# A nanobody against a clostridial U32 family peptidase

A lysine projects from one strand of the target, a U32 family peptidase from Clostridia. It offers a binder a charged tip for polar partners and a hydrocarbon stem to lie against.

Target sequence: MEAILVQVNPKEIDFLNKIIEGYDGLAMVTTADAKEGLVEVHVTPDTREEVIRILEDFPVPVKILRR

Starting nanobody (VHH): QVQLQESGGGLVQPGGSLRLSCAASGSALSAYTVGWYRQPPGKQREWVATITSSGSTYYADSVKGRFAISRDNAKNTVYLQMNDLKPEDTAVYYCNAFDGDGDSWGQGTQVTVSS

Structure prediction before any mutation:
Amino acid sequence: MEAILVQVNPKEIDFLNKIIEGYDGLAMVTTADAKEGLVEVHVTPDTREEVIRILEDFPVPVKILRR
Amino acid sequence: QVQLQESGGGLVQPGGSLRLSCAASGSALSAYTVGWYRQPPGKQREWVATITSSGSTYYADSVKGRFAISRDNAKNTVYLQMNDLKPEDTAVYYCNAFDGDGDSWGQGTQVTVSS
């Protein structure tokens, strides 16, 4: 299953990781390009829709590229 | 602030090819993540492809294998080579430059794929 690909301000990568980590076992975040703010959010089929909802309502701007 | 101008759109038959250009002024595009987006008639703007400042490329599933994004820093221009075009590729195509804080958008170029 392909990861969700998102783009954020690079300074927000650590914040994104902390928020996602706070949802024990929901998803894992890996950085695709730290300088550009590109981040992969790894989900399961069961968690994908909930994770997208969280990203759409995120406290800082998040661009969802690949859903 | 970077200013973007798209060009290269037009009318093409299914199976044809076009190359879109996104020319930048005001700043070096080499420092930006550059993306192509498209807005089909009556639909929301959707992401198509991205090239990072380091040259890594990413594509939407619907265009993977048919479209290729590339960068020519000497010309301060990013390209979208579109091959095997289909009617569903009909849209206004927009170039976007992202610098970490905000987006700069071009005005768009129309691509119409019709027999």

Every structure and outcome here reflects a computed view of the interface, with nothing measured in a laboratory. Numbering is sequential along each chain and follows no antibody scheme.

The lysine, target K63, initially forms a salt bridge with binder D103 and hydrogen bonds with binder Y37 and N96. The binder's CDR1 and CDR2 loops meet target E36, CDR3 runs past target Q7, V8 and N9, and framework W47 covers target L5, L65 and R66.

All mutations are in the binder. Each variant is made from, and compared with, the best design so far, called the reference.

## T33->K and D101->I

The binder with T33->K and D101->I is a weaker predicted hit than the reference. T33 originally hydrogen-bonds to target E36, and D101 to target N9. Lysine could in principle pair with the glutamate, but the variant has no reliable placement to support that idea, and an isoleucine side chain cannot hydrogen-bond.

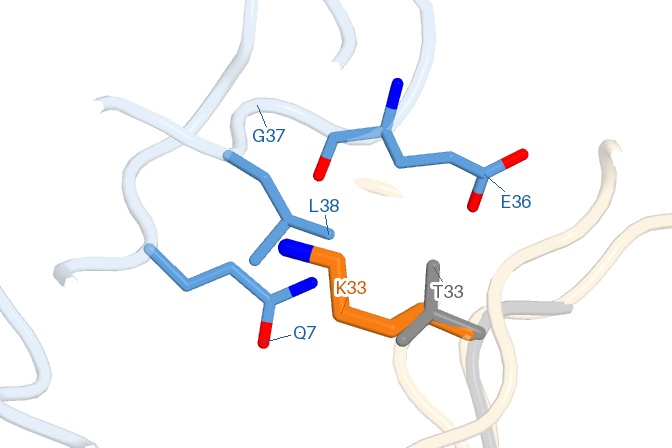
T33->K laid onto the reference pose near target Q7 and E36, with the old side chain gray, the new one orange and target residues blue. Dashes in these pictures mark polar contacts in a single prediction; the text follows the consensus of the predictions, so the two can differ.

## T52->S and D103->Q

Put simply, T52->S and D103->Q are predicted to make this binder stick far less tightly. T52 rests against target E36, while D103 pairs with target K63. Removing a methyl group and a negative charge may weaken both contacts, although the variant's position is too uncertain to tell.

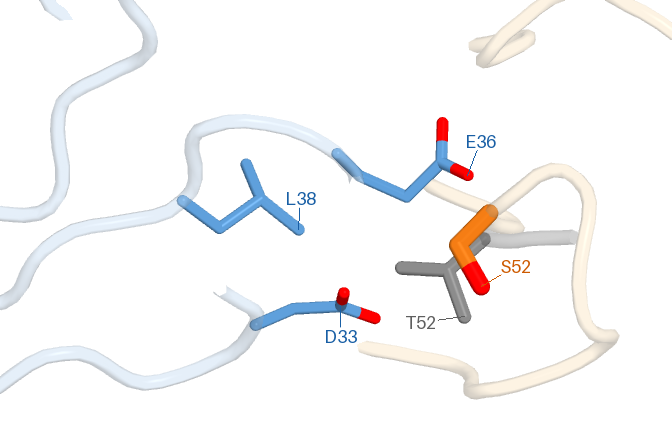
T52->S beside target D33, E36 and L38.

## Y32->W, T50->S and D103->Y

In this model, Y32->W, T50->S and D103->Y appear to leave the binder far worse at binding, with no settled orientation. Y32 has no lasting target contact, and T50 only grazes target L65. The loss of D103's salt bridge to target K63 is therefore a plausible cause, though it is not tested alone.

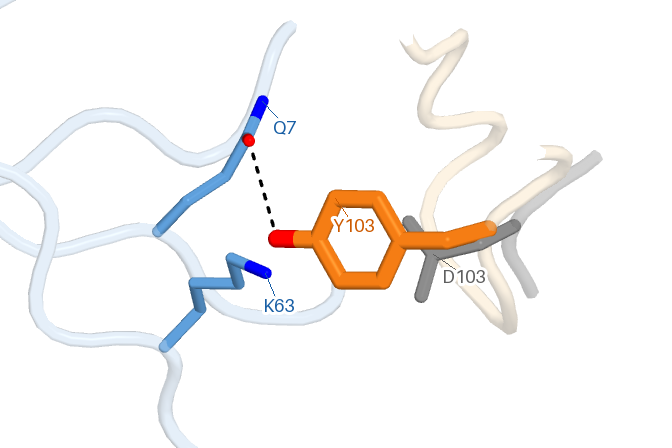
D103->Y beside target Q7 and K63.

## N96->P, F98->Y and D103->R

The binder receives N96->P, F98->Y and D103->R, and the predicted outcome is a steep decline in binding. No dependable complex emerges. Proline cannot reproduce N96's side-chain hydrogen bond to target K63, and arginine may repel that lysine. Any effect of altering F98, which lies against target Q7 and V8, is obscured.

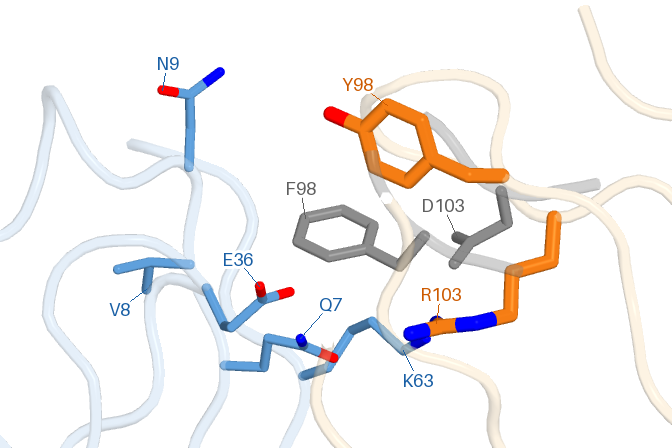
F98->Y and D103->R laid onto the reference pose near target Q7, V8 and K63.

## N96->L and D101->Y

With N96->L and D101->Y, the binder is a much weaker predicted hit. The original side chains hydrogen-bond to target K63 and N9, respectively. Leucine approximates asparagine's size without its polarity, and tyrosine is much bulkier than aspartate, which may explain why the variant fails to dock convincingly.

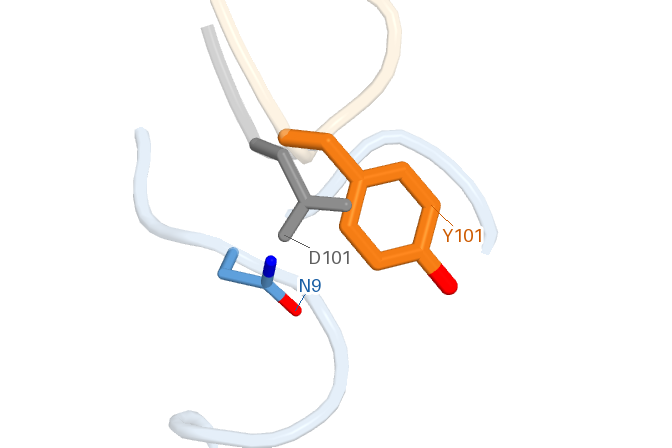
D101->Y laid onto the reference pose beside target N9.

## Y32->K, T52->H and D101->H

Together, Y32->K, T52->H and D101->H are expected to make the binder hold far less tightly. Y32 has no regular partner, but T52 touches target E36 and D101 bonds to target N9. Histidine rings may fit poorly in place of these short side chains, although the new geometry is unresolved.

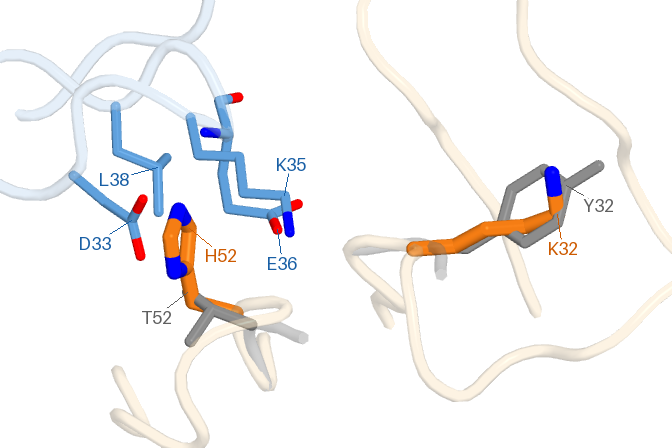
T52->H and Y32->K laid onto the reference pose near target D33, K35 and E36.

## S56->R, T57->I and G100->S

As modelled, S56->R, T57->I and G100->S leave the binder much worse at binding. Neither S56 nor T57 consistently reaches the target, and G100 bonds to target N9 through its backbone, which serine also has. These contacts do not explain the result, and the variant cannot be placed reliably.

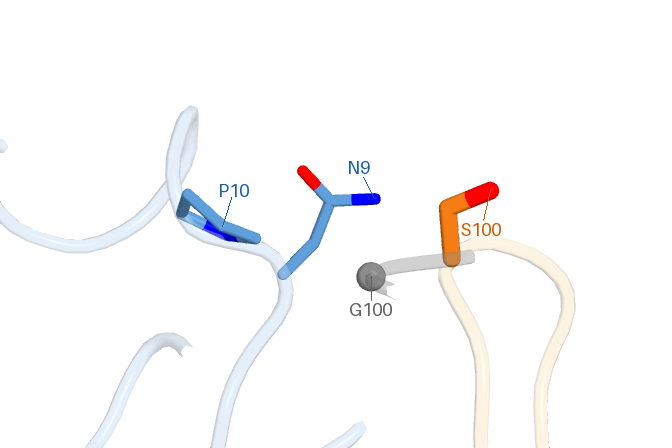
G100->S beside target N9 and P10.

## D101->E and D103->I

The mutations are D101->E and D103->I, and the computed outcome is a decline in binding. Glutamate keeps the charge but lengthens the side chain that bonds to target N9, while isoleucine cannot form a salt bridge with target K63. Either could unsettle the complex, which is now poorly defined. The starting design remains the reference.

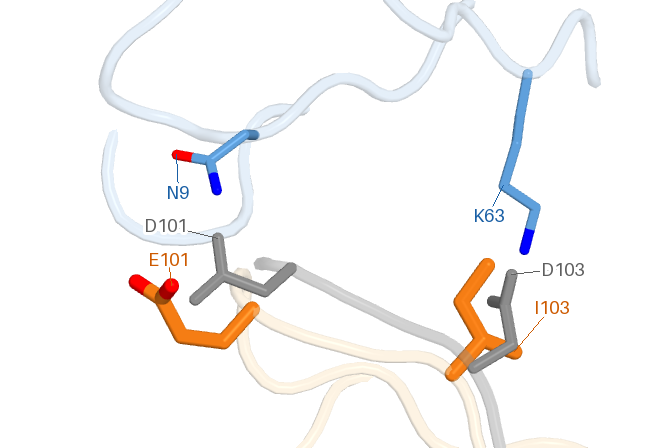
D101->E and D103->I laid onto the reference pose near target N9 and K63.

## F98->Y and G100->Y

The binder with F98->Y and G100->Y is a stronger predicted hit than the reference. Where glycine offers only a backbone bond to target N9, Y100 lies across target Q7, V8, N9 and P10 and hydrogen-bonds to the backbone of target E36. The ring at 98 stays against target Q7 and exchanges V8 for K63.

Elsewhere, binder S54 gains a hydrogen bond to target E36, while binder T33 and D101 lose theirs to target E36 and N9. The added aromatic surface plausibly outweighs those losses, though neither mutation is isolated. Both are carried forward.

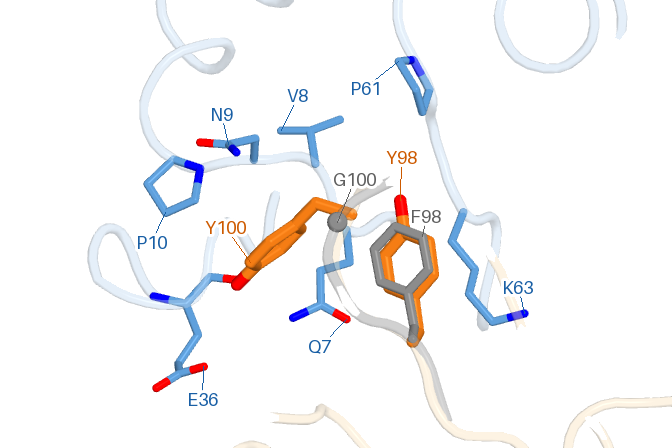
G100->Y and F98->Y near target Q7, P10, E36 and K63, with the old binder laid onto the new pose.

## T33->N, Y98->F and G102->I

Put simply, T33->N, Y98->F and G102->I make this binder stick more tightly in the prediction. T33 by now touches and hydrogen-bonds to target Q7, whereas N33 keeps only the packing. F98 meets target Q7 and K63 as tyrosine does, and position 102 has no persistent contact before or after. The contacts leave the gain unexplained, and all three mutations enter the reference.

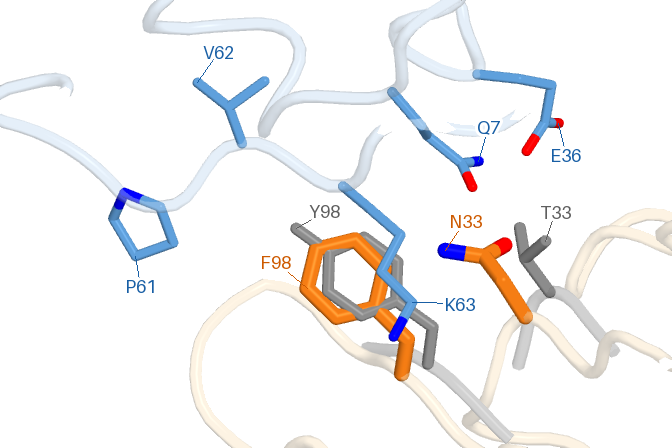
Y98->F and T33->N near target Q7, E36 and K63.

## S54->M and Y100->I

In this model, S54->M and Y100->I appear to leave the binder far worse at binding, without a credible docking position. Methionine lacks the hydroxyl that S54 offers target E36. Isoleucine probably cannot match the ring's coverage of target Q7 through P10, and has no polar tip for the E36 backbone.

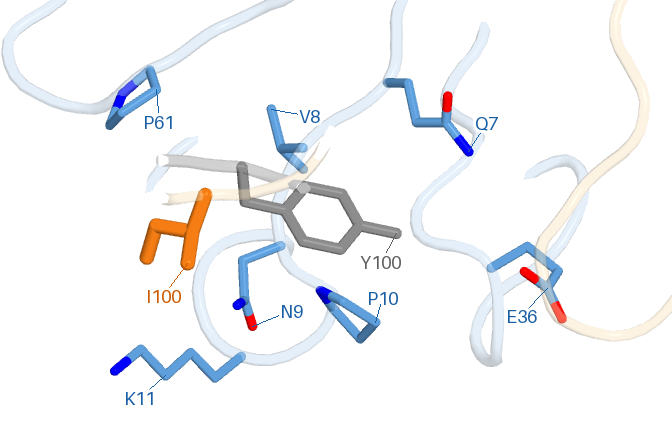
Y100->I near target Q7, N9, P10 and E36.

## S53->N, Y58->V and F98->S

The binder takes on S53->N, Y58->V and F98->S, and predicted binding declines sharply. In the reference, S53 has no stable partner, Y58 bonds to target D33 and covers target L38, and F98 leans on target Q7 and K63. Removing both rings probably strips away useful packing, and no clear arrangement takes its place.

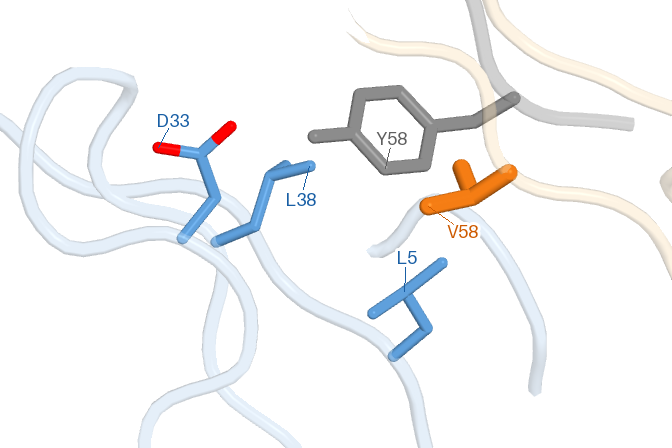
Y58->V beside target L5, D33 and L38.

## S54->W, N96->D and F98->N

With S54->W, N96->D and F98->N, the binder is a far weaker predicted hit. It also sits differently, and these positions give up target E36, K63 and Q7. W54 now touches target E40, D96 forms a salt bridge with target K35, and N98 meets target D33 and the backbone of target A34. Aspartate might seem a natural partner for K63, but a new charge need not pair as expected when its neighbours also change.

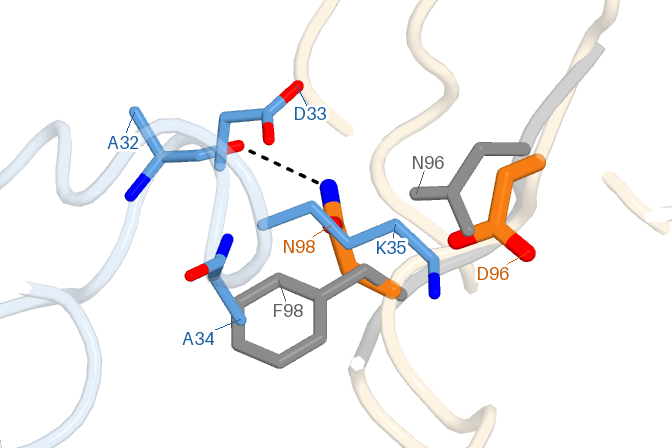
F98->N and N96->D near target D33, A34 and K35, with the old binder laid onto the new pose.

## T50->Y, N96->T and F98->Y

Together, T50->Y, N96->T and F98->Y are predicted to make the binder stick more tightly. T50 only brushes target Q7 and L65, whereas Y50 lies against both and hydrogen-bonds to Q7. T96 preserves the bond to target K63. Y98 stays against that lysine and trades packing with target Q7 for a bond to the backbone of target P61.

Binder N33 and Y100 also gain hydrogen bonds to target Q7, and binder Y37 gains one to the backbone of target I64. Better filling and a richer polar network may both contribute. This variant becomes the reference.

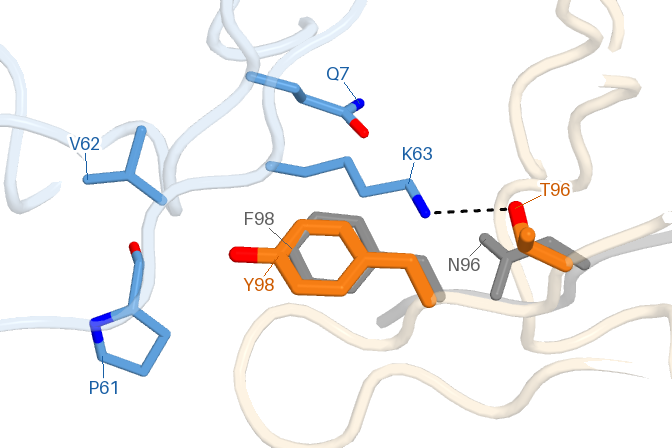
F98->Y and N96->T near target Q7, P61 and K63.

## Y58->K, T96->I and Y98->K

As modelled, Y58->K, T96->I and Y98->K leave the binder much worse at binding, and its placement is doubtful. The mutations remove hydroxyl-bearing partners of target D33, K63 and the P61 backbone, respectively, along with aromatic packing. Lysine at 98 may also repel target K63.

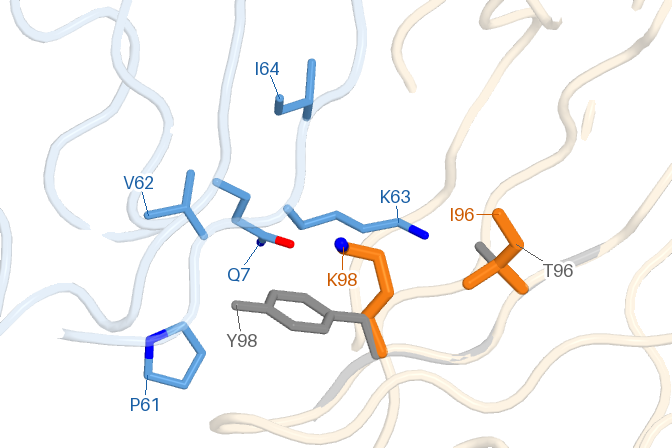
Y98->K and T96->I laid onto the reference pose near target P61, K63 and I64.

## S54->G, Y98->E and Y100->R

The mutations are S54->G, Y98->E and Y100->R, and the computed outcome is a large decline in binding. Glycine removes a hydroxyl beside target E36. Glutamate and arginine could complement target K63 and E36, but no trustworthy complex forms, suggesting that flexible charged chains substitute poorly for the rings.

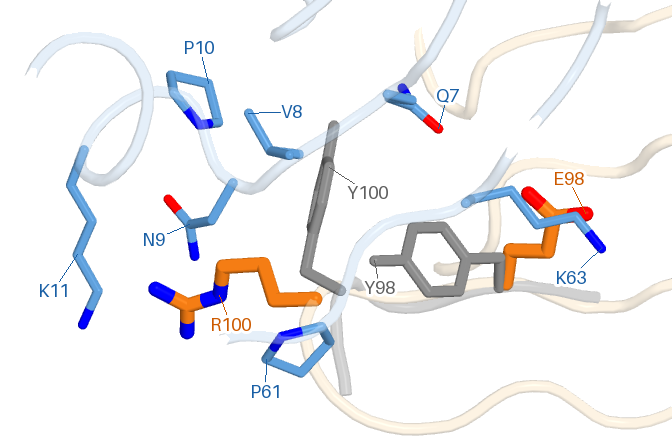
Y100->R and Y98->E laid onto the reference pose near target Q7, N9 and K63.

## N33->S, Y98->F and D99->T

The binder with N33->S, Y98->F and D99->T is a far weaker predicted hit, with no well-defined fit. Serine may fall short of target Q7, which N33 reaches, and phenylalanine lacks a hydroxyl for the backbone of target P61. Yet F98 appears in an earlier improvement, so its effect may depend on its surroundings. D99 has no sustained target contact but could help shape the loop.

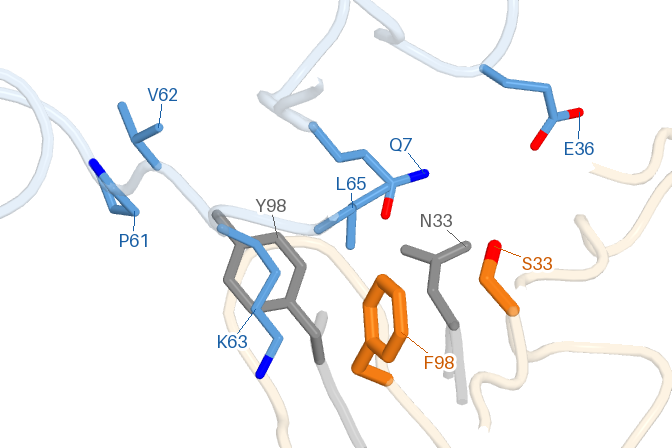
Y98->F and N33->S near target Q7, P61 and K63.

## What the target asks of a binder

The best design is the one formed by T50->Y, N96->T and F98->Y, and it is predicted to bind far better than the start. In all, it carries T33->N, T50->Y, N96->T, F98->Y, G100->Y and G102->I.

Final sequence: QVQLQESGGGLVQPGGSLRLSCAASGSALSAYNVGWYRQPPGKQREWVAYITSSGSTYYADSVKGRFAISRDNAKNTVYLQMNDLKPEDTAVYYCTAYDYDIDSWGQGTQVTVSS

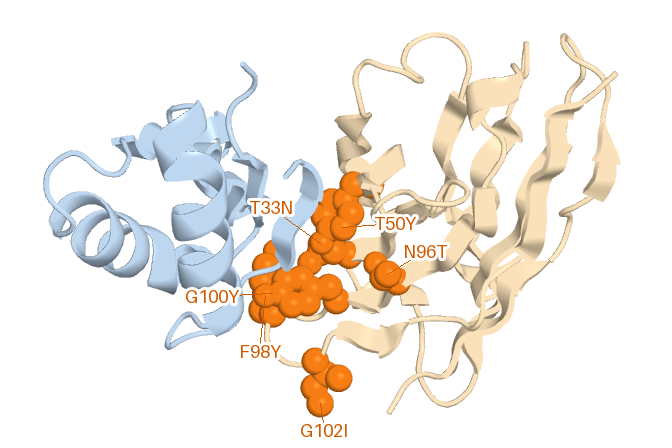
The final complex, with the target pale blue, the binder pale orange and side chains that differ from the start as orange spheres.

Around target K63, the predictions favor aspartate at binder position 103, a small neutral hydrogen-bonding residue at 96, and aromatic rings at 37 and 98. Around target Q7, they favor tyrosines at binder positions 50 and 100, which combine packing with hydrogen bonds, supported by N33.

Small hydroxyl side chains at binder positions 52, 54 and 56 serve target E36. Binder W47 and Y58 cover the target's leucines, with Y58 also bonding to target D33. Binder D61 remains near the like charge of target E2, a possible liability that no variant tests.

Because mutations always come in groups, advice on single positions is an inference. The predictions argue against replacing D103, putting nonpolar residues at 96, bringing positive charge toward target K63, or exchanging the binder's rings at 58, 98 and 100 for nonaromatic side chains.